A binder for this site on a Pseudomonas LytR/AlgR family DNA-binding response regulator faced a mixed chemical problem. Its strands, helices and C-terminal tail set methionine, alanine and leucine beside histidines, an aspartate and polar backbone groups. Covering the greasy parts can strip water from the polar ones, which then need new hydrogen-bond partners.

Target sequence: MRLKCWSRREYRELNISEFALIKAEQKYVIGVLPSGVEWFLPHKTSVEGVELAAPQFIRASRSVLVAPAHVMGVSGRSKKRVLHTTVGDYRLSRLVRLEPVMAAARSNALCL

Starting nanobody: EVQLVESGGGLVQPGGSLRLSCAASGFTFSNYVMSWVRQAPGKGLEWVSYINASGSFANYADSVKGRFTISRDNSKNTLYLQMNSLRAEDTASYYCARRNLETLKLDVWGQGTLVTVSS

Predicted starting complex, target first:
């Protein structure tokens, strides 16, 4: 899935699979590259639309999808769990199944 | 020049403690996940621990969990490994390594520091 993304004064065509994380902020959907660089996704893009088009992403919350290779682990107790990724920390919704997240974290730890 | 330099290894008795340091230079240390990997004499590489870029999360191999603590000080470009309750099987060369941002594999390694746990 190739997208015409933008950042301030420039546009770049990026494949959705290049992003480490997808997040909604205010009225925008943002892709975060492995480097931490952020790109705005095309107008009318939604997190739900990205999830449907790119099912490899793990949903962390209503507003965040993460690529499995970028999952590091989960910390916190009860309803205040935090997802740790290579590009930042994000709230993990209590509705998210933990096993796929923890499996990704374990797989990533063993990658030498 | 990207460089990692370990220090703090030595001879210690079982039950003892050591603190390893890894000094980083030539790259933006605070952007990278950092790992400790060890190699016992005549054995293969064994992953020990990693810590995320901010230092907010760390994970450990089962063999060291509860005994070892990884940490980092991004203002000093330094990675640490606190090793407590040391055992003979912890005898190894200890390497710090940087995780590549794209491939997520370890791309830069230090020279290693030897830890010997012996009576």
């Amino acid at each position: 899935m190739r997208l015409k993304c933008w950042s301030r004064r420039e546009y770049r065509e990026l494949n959705i699979s290049e992003f480490a994380l997808i997040k909604a902020e205010q009225k925008y959907v943002i892709g975060v590259l492995p480097s931490g660089v952020e790109w705005f996704l095309p107008h009318k893009t939604s997190v739900e639309g990205v999830e449907l088009a790119a099912p490899q992403f793990i949903r962390a919350s209503r507003s965040v999808l993460v690529a499995p290779a970028h999952v590091m682990g989960v910390s916190g107790r009860s309803k205040k769990r935090v997802l740790h990724t290579t590009v930042g920390d994000y709230r993990l919704s209590r509705l998210v199944r933990l096993e796929p997240v923890m499996a990704a974290a374990r797989s990533n730890a063993l990658c030498l | 020049e990207v460089q990692l330099v370990e220090s703090g290894g030595g001879l210690v008795q079982p039950g003892g403690s050591l603190r390893l340091s890894c000094a980083a230079s030539g790259f933006t240390f605070s952007n990278y996940v950092m790992s400790w990997v060890r190699q016992a004499p005549g054995k293969g590489l064994e992953w020990v621990s990693y810590i995320n870029a901010s230092g907010s999360f760390a994970n450990y191999a089962d063999s060291v969990k509860g005994r070892f603590t990884i940490s980092r000080d991004n203002s000093k470009n330094t990675l640490y490994l606190q090793m407590n309750s040391l055992r003979a099987e912890d005898t190894a060369s200890y390497y710090c390594a940087r995780r590549n941002l794209e491939t997520l594999k370890l791309d830069v390694w230090g020279q290693g520091t030897l830890v010997t746990v012996s009576s």

All structures and binding outcomes here were computed, and none came from an experiment. Residues are numbered sequentially along each chain, not by an antibody scheme.

In the starting model, the binder's V33, Y50, N52 and F57 gathered around target M72, while framework residue W47 lay against target A109. From CDR3, L104 met target A69 and H70, and L106 met target L112. Each variant was made from the parent sequence, meaning the best design up to that point.

## Variant 1: S56D

Binder S56, in CDR2, formed a hydrogen bond to target D89 and was changed to aspartate. Predicted affinity was lower, and the change was dropped. The new carboxylate sat close to that of D89, so a favorable polar contact had probably given way to repulsion between negative charges.

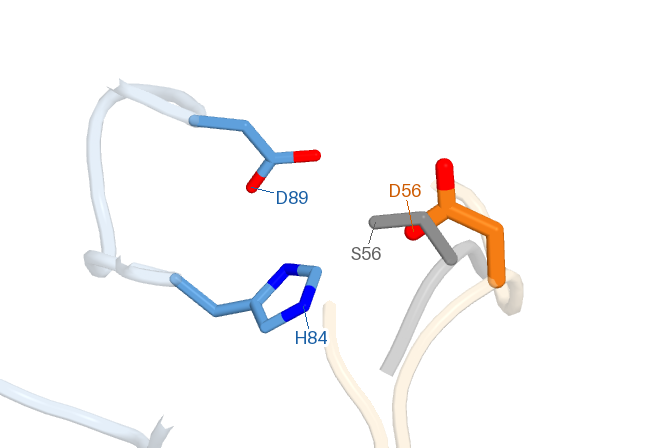
S56D beside target H84 and D89, with the old side chain in gray, the new one in orange and target residues in blue. Throughout, dashed lines are the polar contacts of just the one model drawn; the discussion ignores those that don't recur across predictions.

## Variant 2: R99L

Leucine replaced the binder's R99, a CDR3 residue that only grazed target N108, A109 and C111. The result was a predicted loss, so arginine stayed. No reliable pose emerged, although one possibility is that this spot suited a long hydrogen-bond donor better than a hydrocarbon.

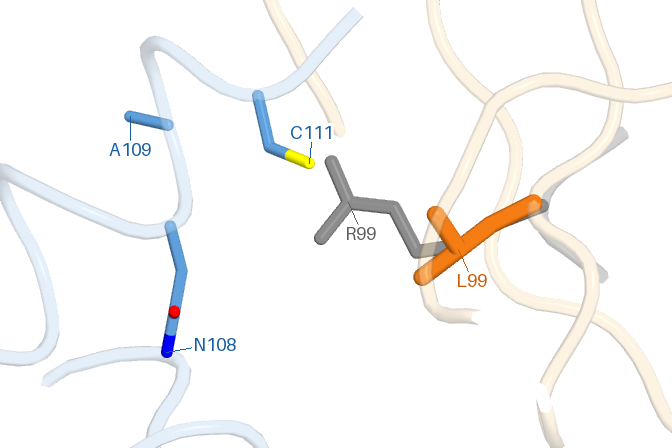
R99L with target N108, A109 and C111.

## Variant 3: N59R

In CDR2, N59 made marginal contact with target M72 and was swapped for arginine. This variant was expected to be a weaker binder and was set aside. It could not be placed with confidence, and so faint an original contact did not explain the loss.

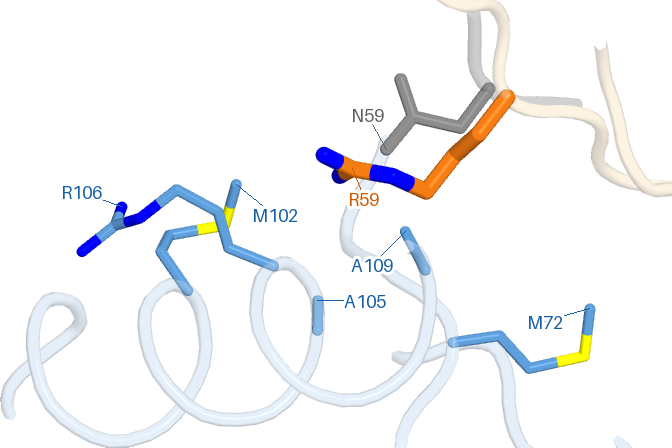
N59R with target M72, M102, A105, R106 and A109.

## Variant 4: F57Y, E102D and L106P

Three binder positions changed together. F57 had rested against target M72, G73, S75 and H84, E102 had brushed target P34, and L106 had touched target L112. The predicted gain was large, and this became the parent sequence.

Y57 kept the contacts with target M72, G73 and H84, the backbone of D102 hydrogen-bonded to target H70, and P106 reached target C111 as well as L112. Elsewhere, binder W47 picked up target L110, and R99 bonded to the backbone of target A109. Binder L104 left target A69 and H70 and gained T86, while S56 lost its bond to target D89. Proline restricts the backbone and may have reshaped CDR3, but this variant alone could not assign credit to any one change.

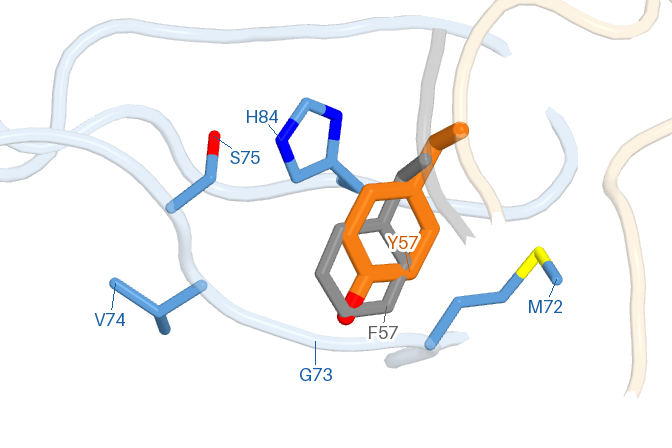
F57Y with target M72, G73, V74, S75 and H84.

## Variant 5: N100G

Binder N100, in CDR3, had no persistent contact with the target and was reduced to glycine. Predicted affinity was higher, and the change joined the parent sequence.

G100 made no lasting contact either, but neighboring R99 gained a hydrogen bond to the backbone of target C111, while P106 lost contact with that cysteine. Glycine allows backbone angles that most residues resist, so it plausibly helped the loop present the arginine to the target's tail.

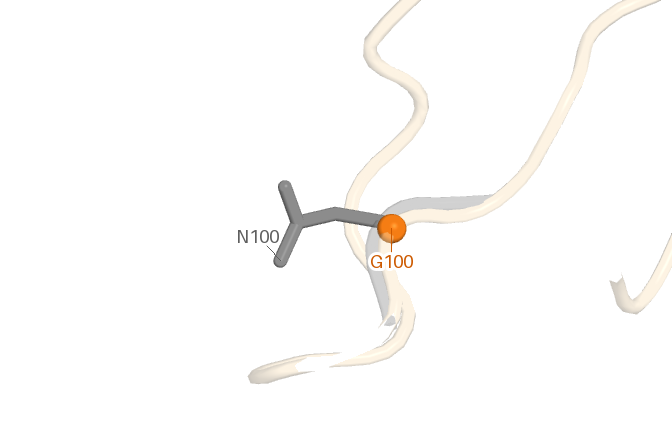
N100G, with no target residue near enough to be drawn.

## Variant 6: Y57D

Aspartate took the place of binder Y57, whose ring covered target M72, G73 and H84. A large predicted loss followed, and tyrosine was retained. The model gave no trustworthy pose. A short carboxylate presumably could not replace a broad ring against methionine and histidine, and nearby target D89 may have repelled it.

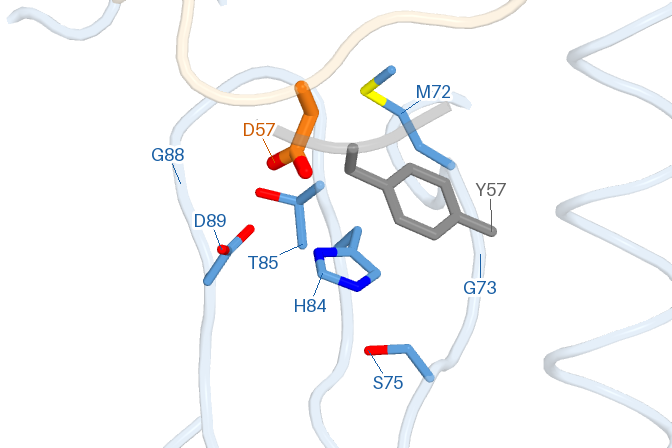
Y57D with target residues including M72, G73, H84 and D89.

## Variant 7: Y50K, N52V and Y57H

All three original CDR2 residues touched target M72. Y50 also hydrogen-bonded to its backbone and leaned on target A109, while Y57 extended to target G73 and H84. The variant was expected to be a much weaker binder and was discarded. Its pose was uncertain. Disturbing so much of the methionine's surroundings was a likely cause, though the changes could not be separated.

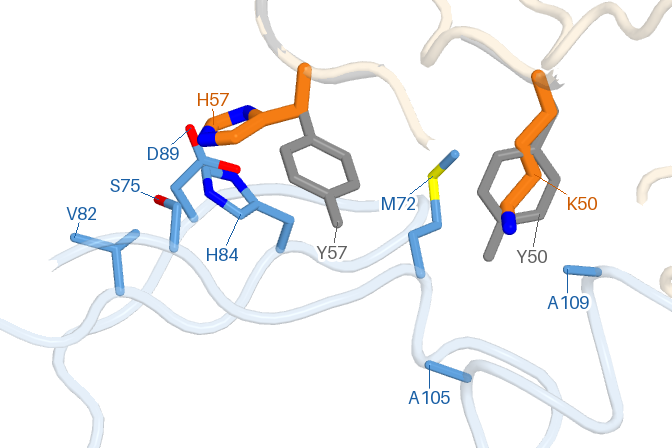
Y57H and Y50K laid onto the parent's pose, with target residues including M72, H84 and A109.

## Variant 8: Y57F

Binder Y57, lying on target M72, G73 and H84, was returned to phenylalanine. Predicted affinity was essentially unchanged, and the parent sequence kept tyrosine. F57 touched the same three residues, which suggested that the ring mattered and the hydroxyl was dispensable. The gain in variant 4 therefore probably came from one or both CDR3 changes.

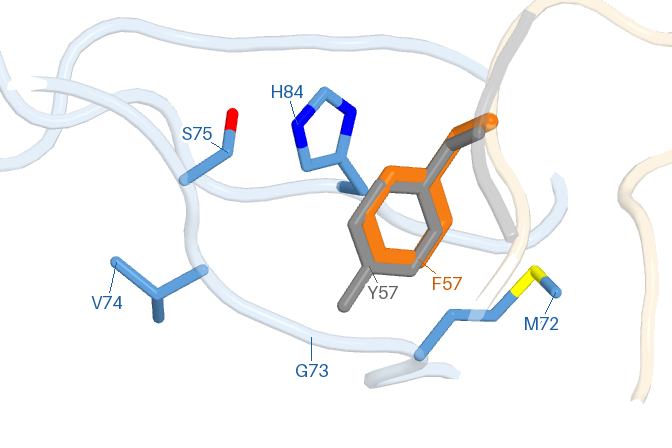
Y57F with target M72, G73, V74, S75 and H84.

## Variant 9: S56R, Y57R and R99Y

Arginines replaced binder S56, by now only skimming target D89, and Y57, on target M72, G73 and H84. Tyrosine replaced R99, which bonded to the backbone of target N108, A109 and C111. Predicted affinity was far lower, and nothing was carried forward.

No dependable pose was found. A tyrosine hydroxyl is unlikely to reproduce arginine's spread of hydrogen bonds, and losing the ring at 57 may have added to the cost.

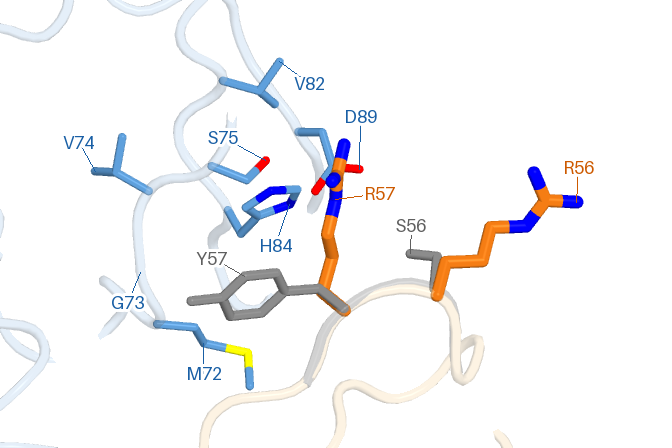
Y57R and S56R superimposed on the parent's pose, with target residues including M72, H84 and D89.

## Variant 10: I51Y, Y57E and N59D

Within CDR2, I51 and N59 had only glancing contact with target M72, whereas Y57 sat against M72, G73 and H84. Changing all three brought a large predicted loss, so the parent sequence stood. The binding geometry was unresolved. An acid at 57 echoed variant 6 and might have been enough, leaving the effects of the other two changes unknown.

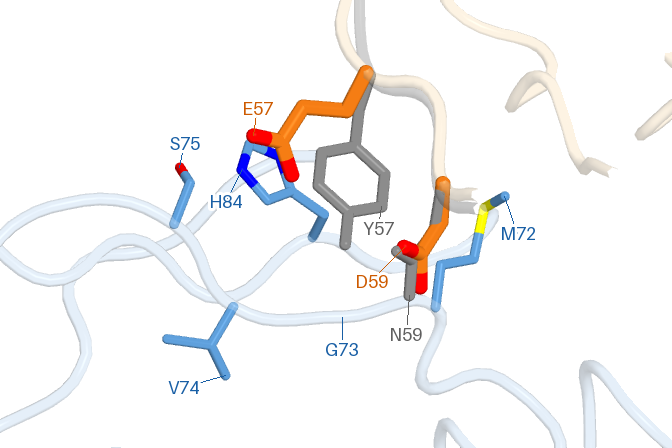
Y57E and N59D laid onto the parent's pose, with target M72, G73, V74, S75 and H84.

## Variant 11: N52S, Y57L and P106L

These changes affected both CDR2, where N52 touched target M72 and Y57 touched M72, G73 and H84, and CDR3, where P106 met target L112. The combination was expected to be a far weaker binder and was not kept. It yielded no convincing pose. Loss of the aromatic ring and loss of proline's constraint were both plausible reasons, but this variant could not distinguish among its changes.

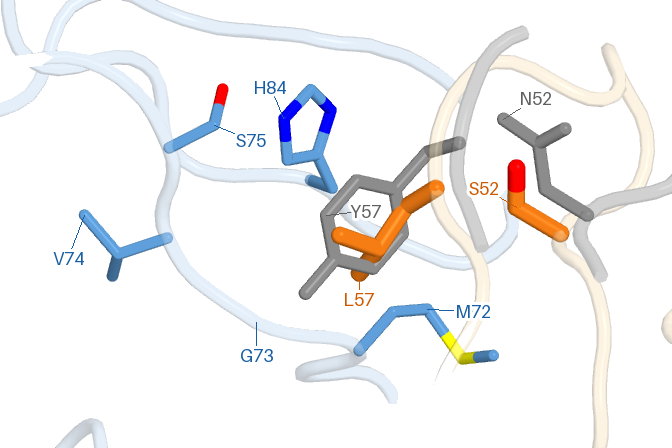
Y57L and N52S with target M72, G73, V74, S75 and H84.

## Variant 12: Y50W, I51E and K105Q

Before these changes, binder Y50 lay against target M72 and A109 and bonded to the M72 backbone. I51 grazed target M72, and K105 rested on target C111. Predicted affinity was much lower, and the variant was dropped.

W50 contacted target M72, N108 and A109 but lacked the hydrogen bond, while E51 and Q105 touched what their predecessors had. The missing bond may have mattered, as may placing a charge at 51, which usually faces into the nanobody's core.

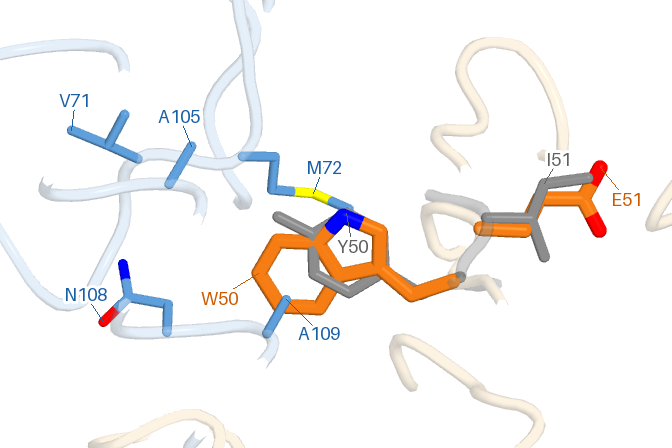
Y50W and I51E with target V71, M72, A105, N108 and A109.

## Variant 13: N52W

Binder N52, next to target M72, was enlarged to tryptophan. This single change caused a large predicted loss, and asparagine remained. The complex could not be modelled confidently, but an indole may simply have been too bulky for a space shared with binder Y50 and Y57.

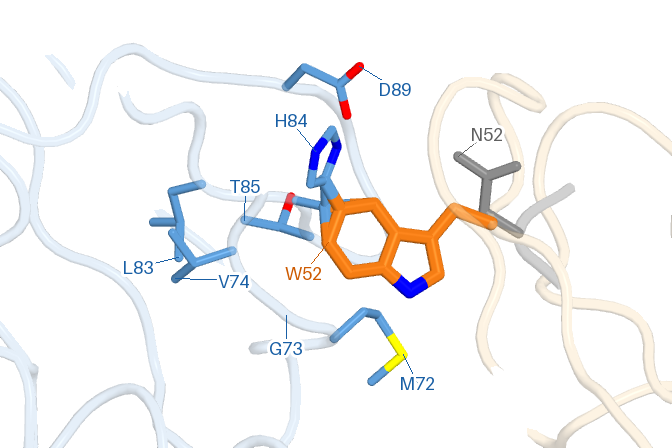
N52W with target residues including M72, G73, H84 and D89.

## Variant 14: P106F

Phenylalanine was substituted for binder P106, which contacted target L112. The variant was expected to be a much weaker binder, so proline stayed. With no reliable pose, the reason remained tentative: the larger ring could have crowded the target's tail, or CDR3 could have lost a useful backbone restraint.

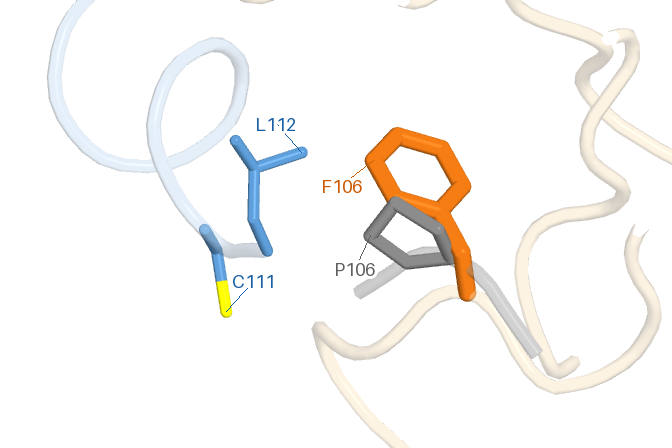
P106F with target C111 and L112.

## Variant 15: K105R

In CDR3, K105 lay against target C111 and was changed to arginine. Predicted affinity stayed about level, and the parent sequence kept lysine. R105 made the same contact, consistent with either long, positively charged side chain serving equally well.

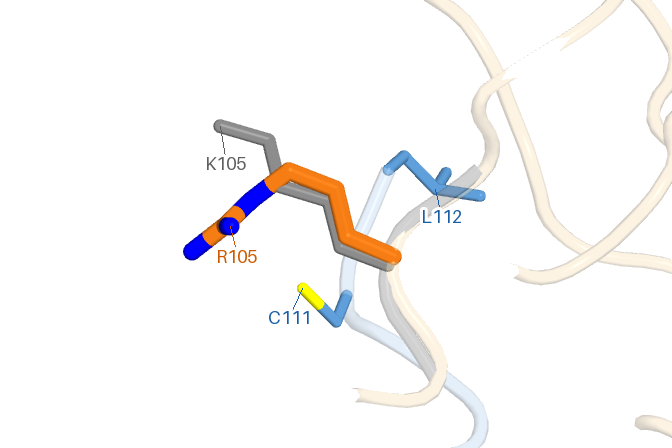
K105R with target C111 and L112.

## Variant 16: P106L

Binder P106, on target L112, was reverted to the starting leucine with no other change. The predicted loss was large, and the reversion was rejected.

Leucine still touched target L112, but other contacts shifted. Binder W47 lost target L110, R99 lost its bond to the backbone of target A109, and D102 lost its backbone bond to target H70. New contacts from binder V33 to target T86 and L101 to target P34, plus a restored bond from S56 to target D89, evidently did not compensate. The lost contacts had all appeared in variant 4, suggesting that proline worked by organizing the loop.

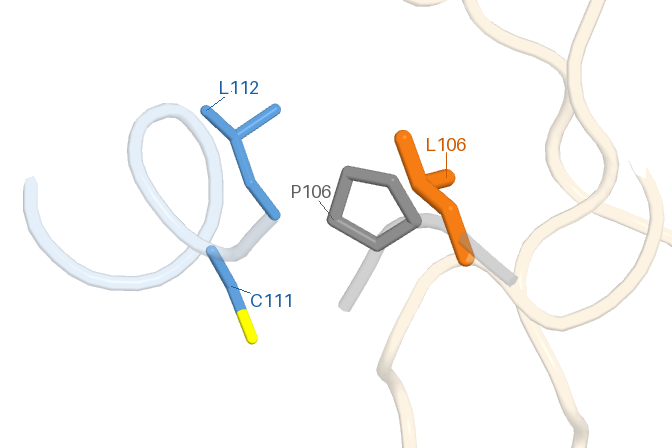
P106L with target C111 and L112.

## Variant 17: S56K, L104H and K105W

Of the binder residues changed here, S56 had scarcely reached target D89, L104 had rested on target T86 and N108, and K105 had met target C111. Predicted affinity was far lower, leaving the parent sequence in place. No pose was secure enough to explain this, although two adjacent new rings might have disrupted the fit of CDR3.

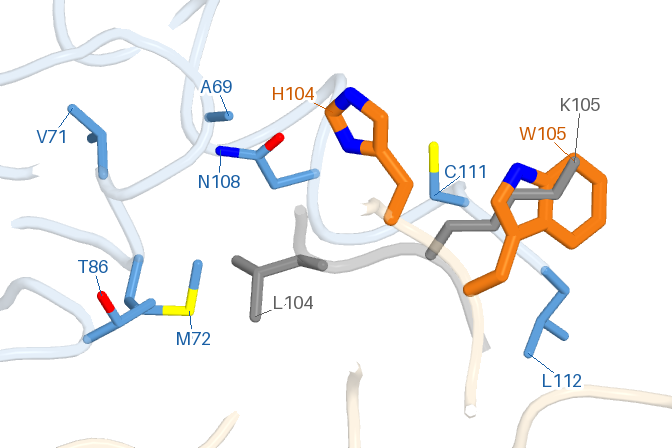
L104H and K105W with target residues including T86, N108, C111 and L112.

## Variant 18: N52S

Serine replaced binder N52, which touched target M72. There was no appreciable predicted gain or loss, and asparagine was retained. S52 still met the methionine, while binder S56 bonded to target D89 and K105 to the backbone of target L112. Such bonds compete with water, perhaps explaining their lack of net benefit. The result also made N52S an unlikely cause of the loss in variant 11.

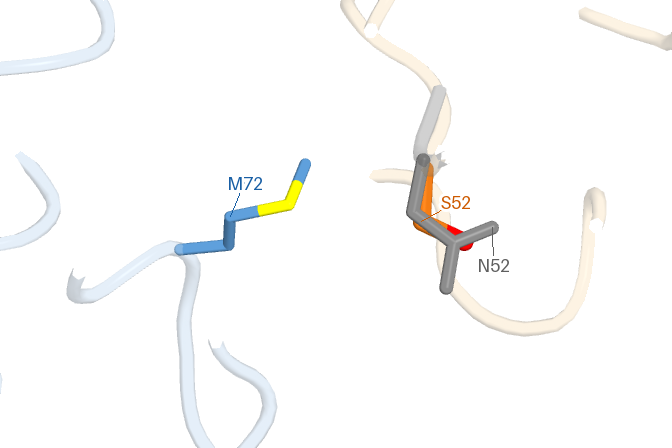
N52S with target M72.

## The resulting design and what the predictions favored

The best design was variant 5, which carried F57Y, N100G, E102D and L106P. It had a confidently modelled interface and was expected to be a much stronger binder than the starting nanobody.

Final sequence: EVQLVESGGGLVQPGGSLRLSCAASGFTFSNYVMSWVRQAPGKGLEWVSYINASGSYANYADSVKGRFTISRDNSKNTLYLQMNSLRAEDTASYYCARRGLDTLKPDVWGQGTLVTVSS

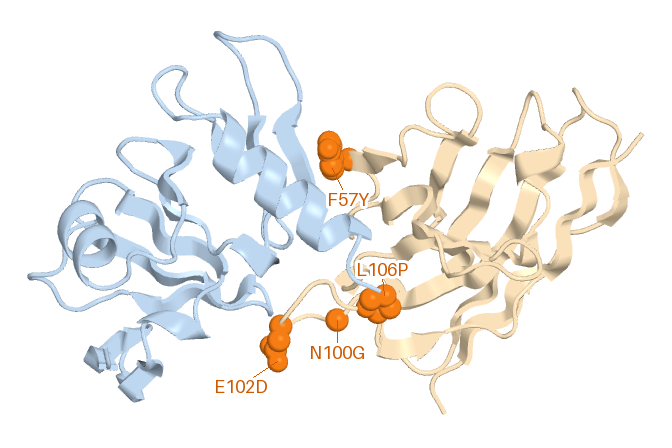
The whole final complex, with the target in pale blue, the binder in pale orange and side chains that differ from the start as orange spheres.

The predictions favored enclosing target M72 with binder V33, Y50, N52 and Y57. Position 57 did best with an aromatic ring, either tyrosine or phenylalanine, and position 52 with a small polar residue, either asparagine or serine. Y50 combined packing with a hydrogen bond to the target backbone, although it was never changed alone.

At the target's C-terminal end, the models favored arginine at binder position 99, bonding to the backbone of target N108, A109 and C111, with glycine at 100 and proline at 106 apparently shaping the loop. Framework V37 and W47 supplied hydrophobic contact with target A109, L110 and L112, and binder position 105 accepted lysine or arginine. Binder D102 and L104 also met the target, but their individual contributions were not isolated.

The single binder changes to avoid, on these predictions, were aspartate at 56 or 57, tryptophan at 52, arginine at 59, leucine at 99, and leucine or phenylalanine at 106. Overall, the modelled target preferred close aromatic packing around its methionine and a CDR3 that held hydrogen-bond donors against the backbone of its tail.